Q: How does a binder hold a helical surface where oily side chains lie among charged ones? It has to cover the first without burying the second unpaired. Here the binder is a nanobody, and the target is a nucleotidyltransferase from Roseofilum.

Target sequence: MSSILAHRETIKTYGVRSFGVFGSFQRGEADDESDVDVFVVFEPEQKTFRNFMDLCFFLEDLFGRRINLVTPESLSPHFGNQILQEVEYVCLT

Starting nanobody: EVQLVESGGGLVQAGESLRLSCAASGSSISRYNMGWYRQPPGKQREGVAAIYRSGGINYAESVKGRFAISKANAKNTVYLQMNSLRPEDTAVYYCKVARLTDSYWGQGTQVTVSS

Predicted complex (target, then binder):
Amino acid sequence: MSSILAHRETIKTYGVRSFGVFGSFQRGEADDESDVDVFVVFEPEQKTFRNFMDLCFFLEDLFGRRINLVTPESLSPHFGNQILQEVEYVCLT
Amino acid sequence: EVQLVESGGGLVQAGESLRLSCAASGSSISRYNMGWYRQPPGKQREGVAAIYRSGGINYAESVKGRFAISKANAKNTVYLQMNSLRPEDTAVYYCKVARLTDSYWGQGTQVTVSS
């Protein structure tokens, strides 16, 4: 979480409006092999594959781990609600 | 410093295939996330495919199922296999390597797909 806050201006350059963490990493249950689950909302006009891939490049290096990046559009009807209830958001402002 | 040289572009007919190569020197590609981008005529450069240092892969929706990214660490080279090419795939294709501290672009290779 503090690493994300230290880089919030960089994250915003990829068109990110909202950024949060969920899953085992958010619950404090992650081990050295755990992926990092992130929930990202892009600004509508900046929701491009380029911004998505560039953000993933940045996050993989920042965390040193595989990133599972989820957007509102990729949420399933049932699992999506569980994810939204679990997400711990980071203040980007 | 890393230098990237793309090759394999050219003029092809719709439905044909091309394989692009991005040969790296100066450092091992295993240290970087790698991506293919393209710039269609008169448009902004857009992302095409990514292969992450972790081994993960993503594709733009417009190329999913037709393009395949891969790498050969022993040859220090990243590839983009492009199948079922369409006129809208016409662009200058660029490879990029990136990590937290540095990133490098290749010079680009032209792909032209005629109908």
């Amino acid at each position: 979480m503090s690493s994300i806050l230290a880089h919030r201006e960089t994250i915003k350059t990829y068109g990110v409006r909202s950024f949060g963490v969920f899953g085992s990493f958010q619950r404090g249950e992650a081990d050295d092999e755990s992926d990092v689950d992130v929930f990202v909302v892009f600004e509508p006009e900046q929701k491009t594959f380029r911004n998505f891939m560039d953000l993933c490049f940045f996050l993989e290096d920042l965390f040193g781990r595989r990133i599972n990046l989820v957007t509102p559009e990729s949420l399933s009807p049932h699992f999506g609600n569980q994810i939204l209830q679990e997400v711990e958001y980071v203040c980007l402002t | 410093e890393v230098q990237l040289v793309e090759s394999g572009g050219g003029l092809v007919q719709a439905g044909e295939s091309l394989r692009l190569s991005c040969a790296a020197s100066g450092s091992s590609i295993s240290r970087y996330n790698m991506g293919w981008y393209r710039q269609p005529p008169g448009k902004q450069r857009e992302g095409v495919a990514a292969i992450y240092r972790s081994g993960g892969i993503n594709y733009a929706e417009s190329v999913k199922g037709r393009f395949a990214i891969s790498k050969a660490n022993a040859k220090n080279t990243v590839y983009l296999q492009m199948n079922s090419l369409r006129p809208e795939d016409t662009a200058v294709y660029y490879c990029k390597v990136a990590r937290l501290t540095d990133s490098y672009w290749g010079q680009g290779t032209q792909v032209t797909v005629s109908s």

A: Every structure and outcome here is computed, with no binding measurements behind it. Numbering runs sequentially along each chain, not by an antibody scheme.

Q: The binder's Lys96, in CDR3, forms a salt bridge with the target's Asp54. Gain, loss or no change from K96Y?

A: A large predicted loss, with no reliable pose. Tyrosine is bulky and neutral, and probably leaves that acid short of a partner.

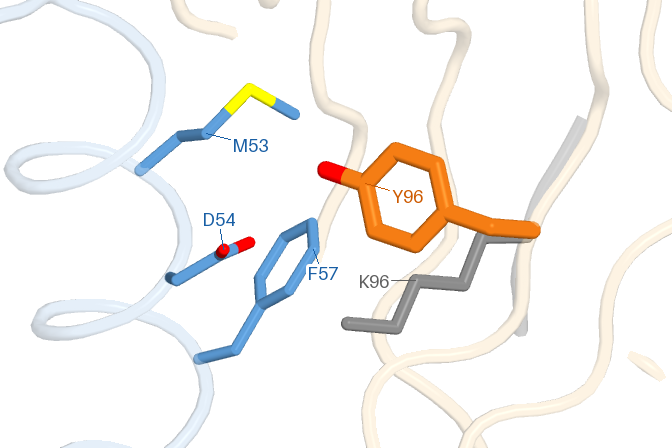
K96Y, laid onto the earlier pose, by target Met53, Asp54 and Phe57, with the old side chain gray, the new one orange and target residues blue. Throughout, dashed lines are the polar contacts of just the one model drawn; the text counts only contacts that most of the models share.

Q: Asn58 in CDR2 rests on target Phe49 and Phe52, and Arg99 in CDR3 grazes target Asp61. Is binding lower or higher after N58M+R99H?

A: Higher, as predicted, and this becomes the current lead. Met58 adds target Cys56 to those contacts, and His99 settles against Asp61. Methionine plausibly suits the oily patch, though the swaps share the credit.

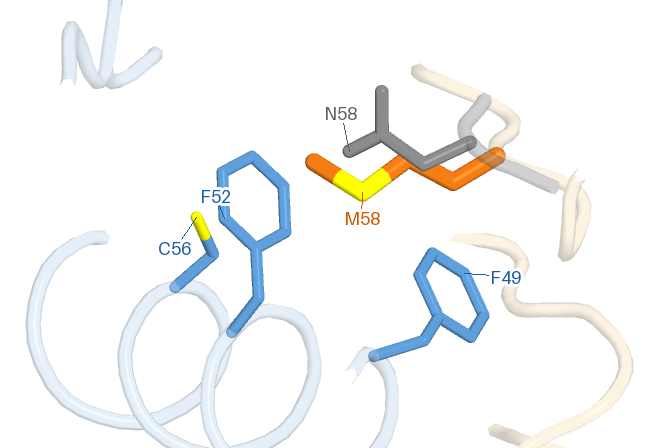
N58M beside target Phe49, Phe52 and Cys56.

Q: Gly35 in CDR1 lightly brushes target Met53 and Phe57. Tyr52 in CDR2 lies on target Cys56, Phe57 and Glu60, and hydrogen-bonds to Met53's backbone. Would G35D+Y52R strengthen the grip?

A: No, the predicted grip is far weaker, and the pose is uncertain. Both swaps bring charge to largely nonpolar surface, so either could be responsible.

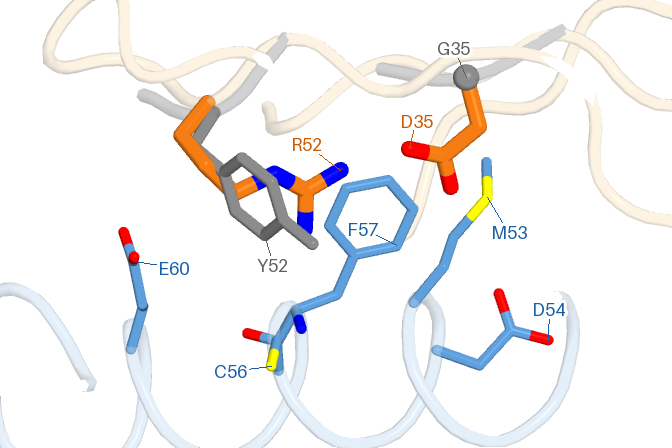
G35D+Y52R, laid onto the earlier pose, near target Met53, Cys56, Phe57 and Glu60.

Q: Ala98 in CDR3 only skims target Phe57 and Asp61. Gain, loss or no change from A98G?

A: A large computed loss. Glycine skims just Asp61, a small difference for such a drop. Perhaps it loosens the loop.

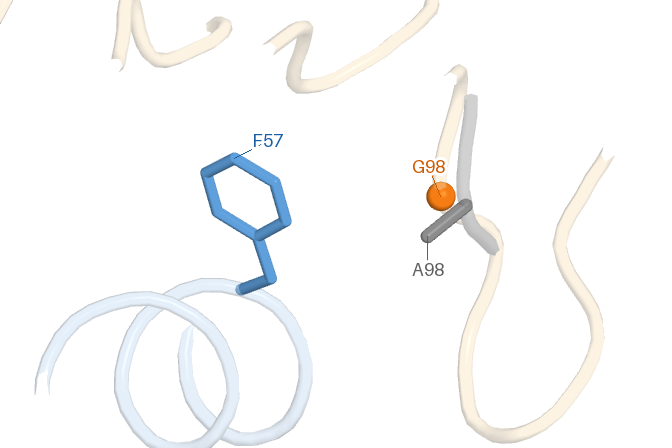
A98G near target Phe57.

Q: Ser54 in CDR2 hydrogen-bonds to target Glu60, and Thr101 in CDR3 leans on target Phe58. Is binding lower or higher after S54N+T101I?

A: Far lower in the prediction, with no dependable pose. Both side chains grow and might crowd their sites, but their effects cannot be separated.

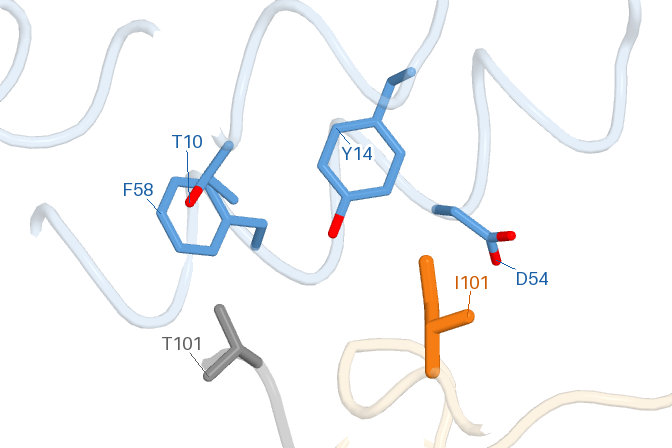
T101I, laid onto the earlier pose, near target Thr10, Tyr14, Asp54 and Phe58.

Q: Would S54H alone, replacing that serine and its bond to Glu60, strengthen the grip?

A: No, it weakens the modelled grip. Histidine touches target Glu60, Arg65 and Arg66 without the hydrogen bond. Its ring may fit poorly among these charges, but the contacts don't settle it.

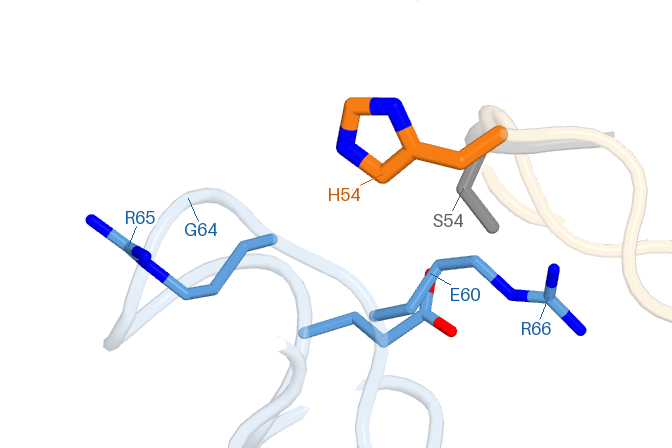
S54H beside target Glu60, Arg65 and Arg66.

Q: The binder's Tyr52 still covers target Cys56, Phe57 and Glu60 and bonds to Met53's backbone, while His99 rests on target Asp61. Gain, loss or no change from Y52F+H99Y?

A: A predicted gain, and both join the current lead. The new rings keep the same packing partners, and binder Trp105 reaches target Arg50. Position 52 loses its hydrogen bond, as does binder Asn33 to Phe57's backbone, so these bonds seem dispensable. Neither swap can be credited alone.

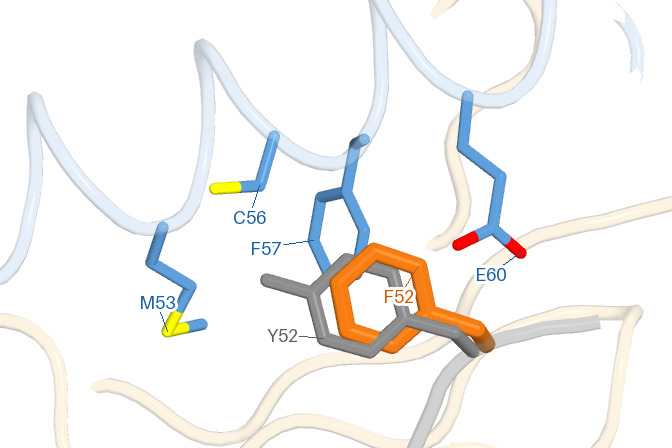
Y52F beside target Met53, Cys56, Phe57 and Glu60.

Q: The binder's Met58 now touches target Phe49, Phe52, Met53 and Cys56. Is binding lower or higher after M58F?

A: Lower, by the prediction. The ring keeps the two phenylalanines but loses Met53 and Cys56. A flexible chain probably follows this patch better than a rigid ring.

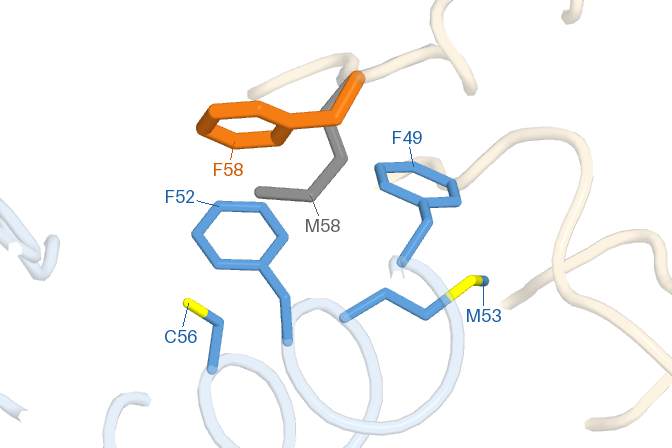
M58F beside target Phe49, Phe52, Met53 and Cys56.

Q: Leu100 in CDR3 sits against target Asp61 and Leu62, with its backbone hydrogen-bonded to Asp61. Would L100I strengthen the grip?

A: No, predicted binding falls sharply and no trustworthy pose emerges. Isoleucine is just as oily but branches nearer the backbone, which may disturb the loop's fit.

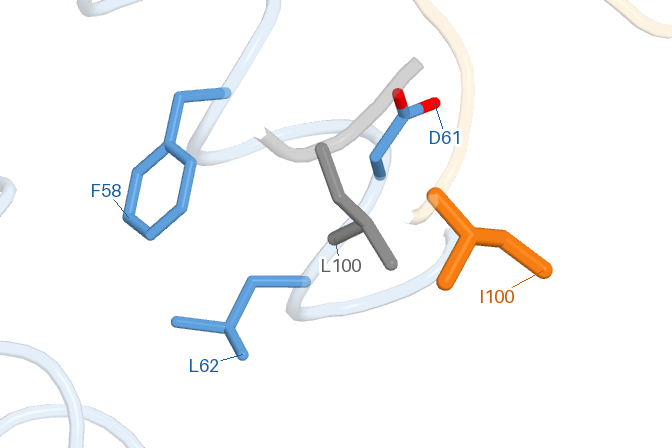
L100I near target Phe58, Asp61 and Leu62.

Q: Ser54 in the current lead still hydrogen-bonds to target Glu60. Gain, loss or no change from S54L?

A: Essentially no predicted change, so serine stays. Leucine trades the bond for packing on target Glu60 and Arg65. Losing that bond is therefore unlikely to be the whole reason histidine fares worse.

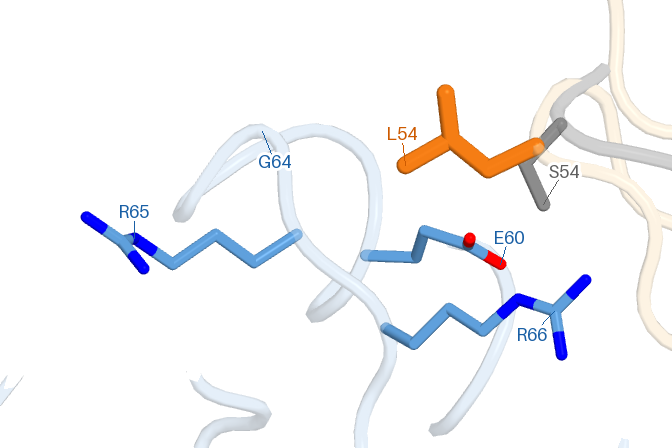
S54L beside target Glu60, Arg65 and Arg66.

Q: The binder's Phe52 covers target Cys56, Phe57 and Glu60, and Tyr99 lies against target Asp61. Is binding lower or higher after F52S+Y99H?

A: Much lower, as modelled. Serine hydrogen-bonds to Glu60 and still touches Phe57, but gives up Cys56. His99 keeps Asp61, while binder Thr101 leaves target Phe58. Since an earlier lead carries His99, the missing ring at 52 is the likelier cause, though it is not isolated.

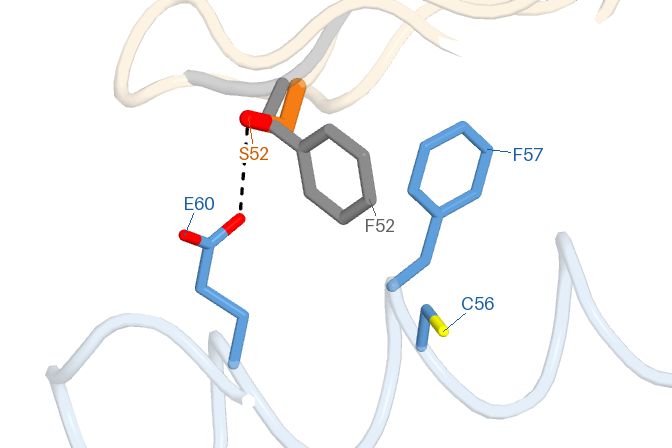
F52S beside target Cys56, Phe57 and Glu60.

Q: Ile57 in CDR2 makes no lasting target contact, and Tyr99 rests on target Asp61. Would I57T+Y99R strengthen the grip?

A: No, the computed grip is much weaker. Thr57 stays clear of the target, Arg99 hardly reaches Asp61 despite its opposite charge, and binder Thr101 again leaves target Phe58. Tyrosine may help seat CDR3.

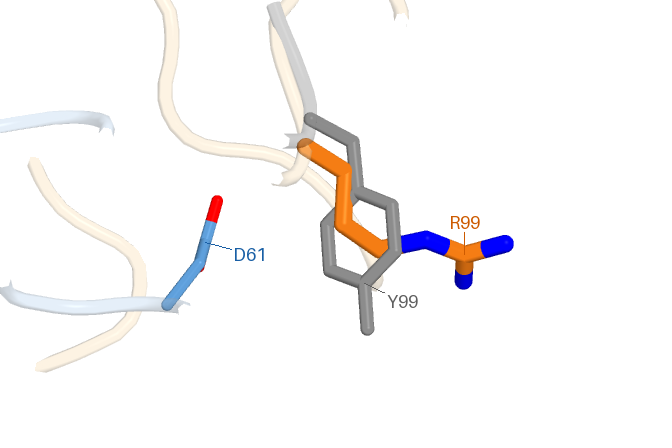
Y99R near target Asp61.

Q: Gly56 in CDR2 has no regular contact with the target. Gain, loss or no change from G56R?

A: A predicted gain, making this the current lead. Arginine forms a salt bridge with target Glu60, hydrogen-bonds to the backbone of target Ile67 and lies along target Arg66. These contacts apparently outweigh the like charge of Arg66 and the loss of binder Ser54's bond to Glu60.

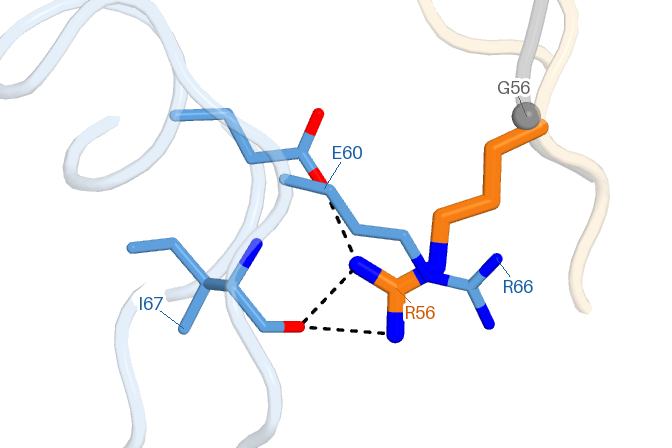
G56R beside target Glu60, Arg66 and Ile67.

Q: Asn33 in CDR1 touches target Phe57 and hydrogen-bonds to target Asp61. Ala50 in CDR2 nestles against target Met53 and Phe57. Is binding lower or higher after N33D+A50Q?

A: Far lower in the prediction, without a settled pose. Aspartate could repel Asp61, and glutamine could overfill a snug, oily spot. Either might be enough.

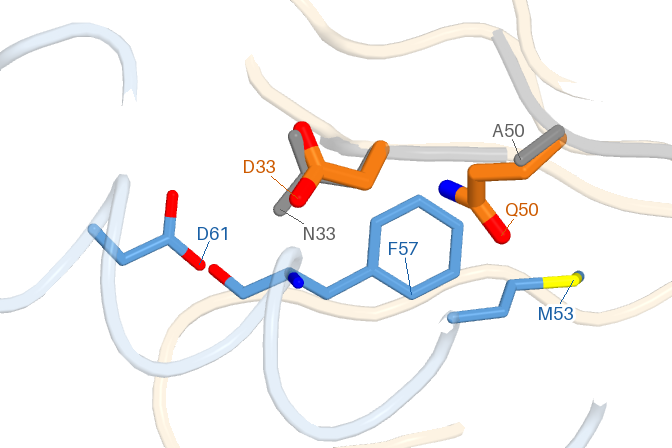
N33D+A50Q, laid onto the earlier pose, near target Met53, Phe57 and Asp61.

Q: In CDR1, Arg31 has no persistent target contact and Met34 just brushes target Phe57. Would R31Y+M34A strengthen the grip?

A: No, predicted binding stays roughly where it was, and neither is kept. Tyr31 remains off the target and Ala34 is equally marginal, which probably explains it.

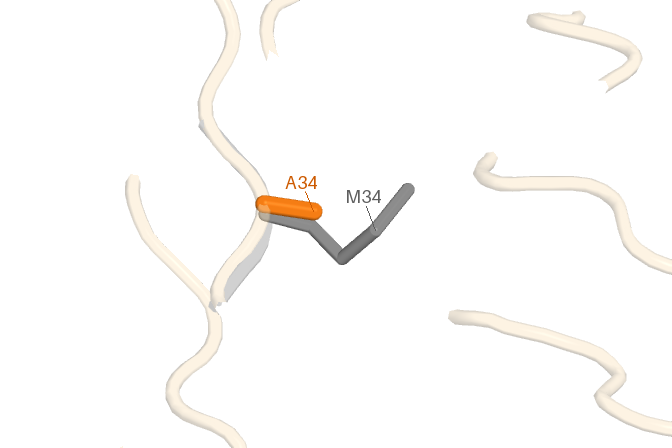
M34A, with no target residue close enough to draw.

Q: Met34 has that same faint contact, and Ser103 in CDR3 has no steady one. Gain, loss or no change from M34A+S103E?

A: No real change is predicted, and the current lead stands. Ala34 still grazes Phe57, and Glu103 finds no target partner, so its charge seems to matter little.

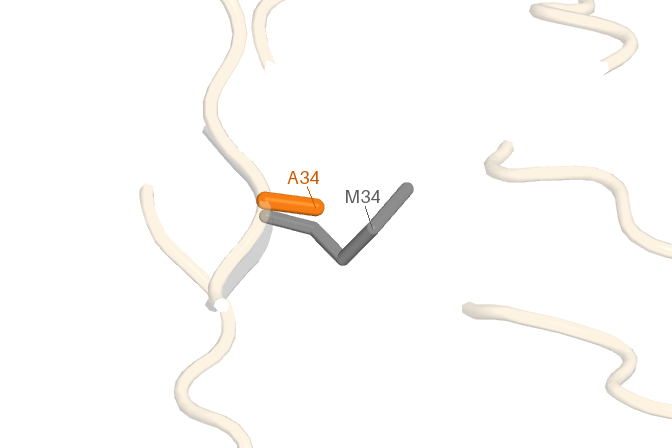
M34A, with no target residue within drawing range.

Q: Arg53 in CDR2 forms a salt bridge with target Asp61, while binder Ile57 stays off the target. Is binding lower or higher after R53K+I57T?

A: Neither; it is predicted to be essentially the same, and the pair is not adopted. Lysine keeps the bridge, so either positive side chain seems to serve. Thr57 again touches nothing steadily, and its apparent harmlessness points to Y99R as the cause of the earlier drop.

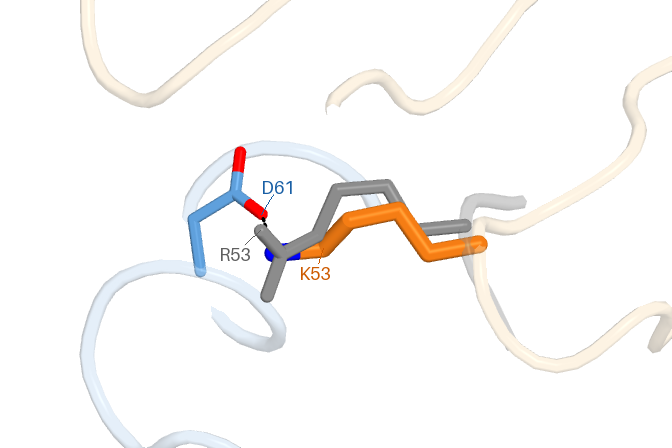
R53K beside target Asp61.

Q: The binder's Asn33 touches target Phe57 and bonds to Asp61, and Lys96 pairs with target Asp54. Would N33Q+K96T strengthen the grip?

A: No, the modelled grip is far weaker, with no convincing pose. Threonine cannot form the salt bridge, echoing K96Y, though the longer glutamine may also misfit.

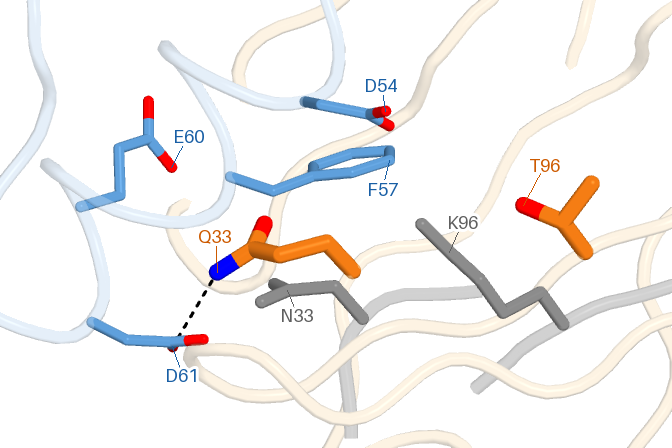
N33Q+K96T near target Asp54, Phe57, Glu60 and Asp61.

Q: Which design comes out best overall?

A: The one carrying Y52F+G56R+N58M+R99Y relative to the start. It is predicted to bind far better, with a confidently modelled interface.

Final nanobody: EVQLVESGGGLVQAGESLRLSCAASGSSISRYNMGWYRQPPGKQREGVAAIFRSGRIMYAESVKGRFAISKANAKNTVYLQMNSLRPEDTAVYYCKVAYLTDSYWGQGTQVTVSS

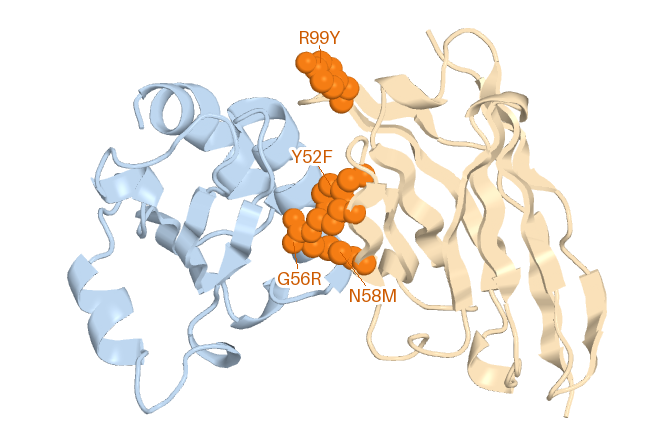
The final complex, with the target pale blue, the binder pale orange and side chains that differ from the start as orange spheres.

Q: What does this target want from a binder?

A: The predictions favor nonpolar cover for its oily center. That means a small Ala50 against target Met53 and Phe57, an aromatic ring at binder position 52 over Cys56 and Phe57, and flexible Met58 on target Phe49 and Phe52.

They also favor positive partners for its acids: binder Lys96 for Asp54, Arg56 for Glu60, and arginine or lysine at 53 for Asp61. Binder Asn33, Tyr99 and Leu100 gather around Asp61 too, while framework Tyr37 and Arg45 hold the region near target Arg50. Binder positions 31, 34, 57 and 103 look tolerant.

The predictions argue against losing the charge at binder position 96, and against glycine at 98, isoleucine at 100, phenylalanine at 58 or histidine at 54. On the less direct evidence of paired swaps, they also disfavor arginine at 99, losing the ring at 52, and crowding the oily center with polar or charged groups.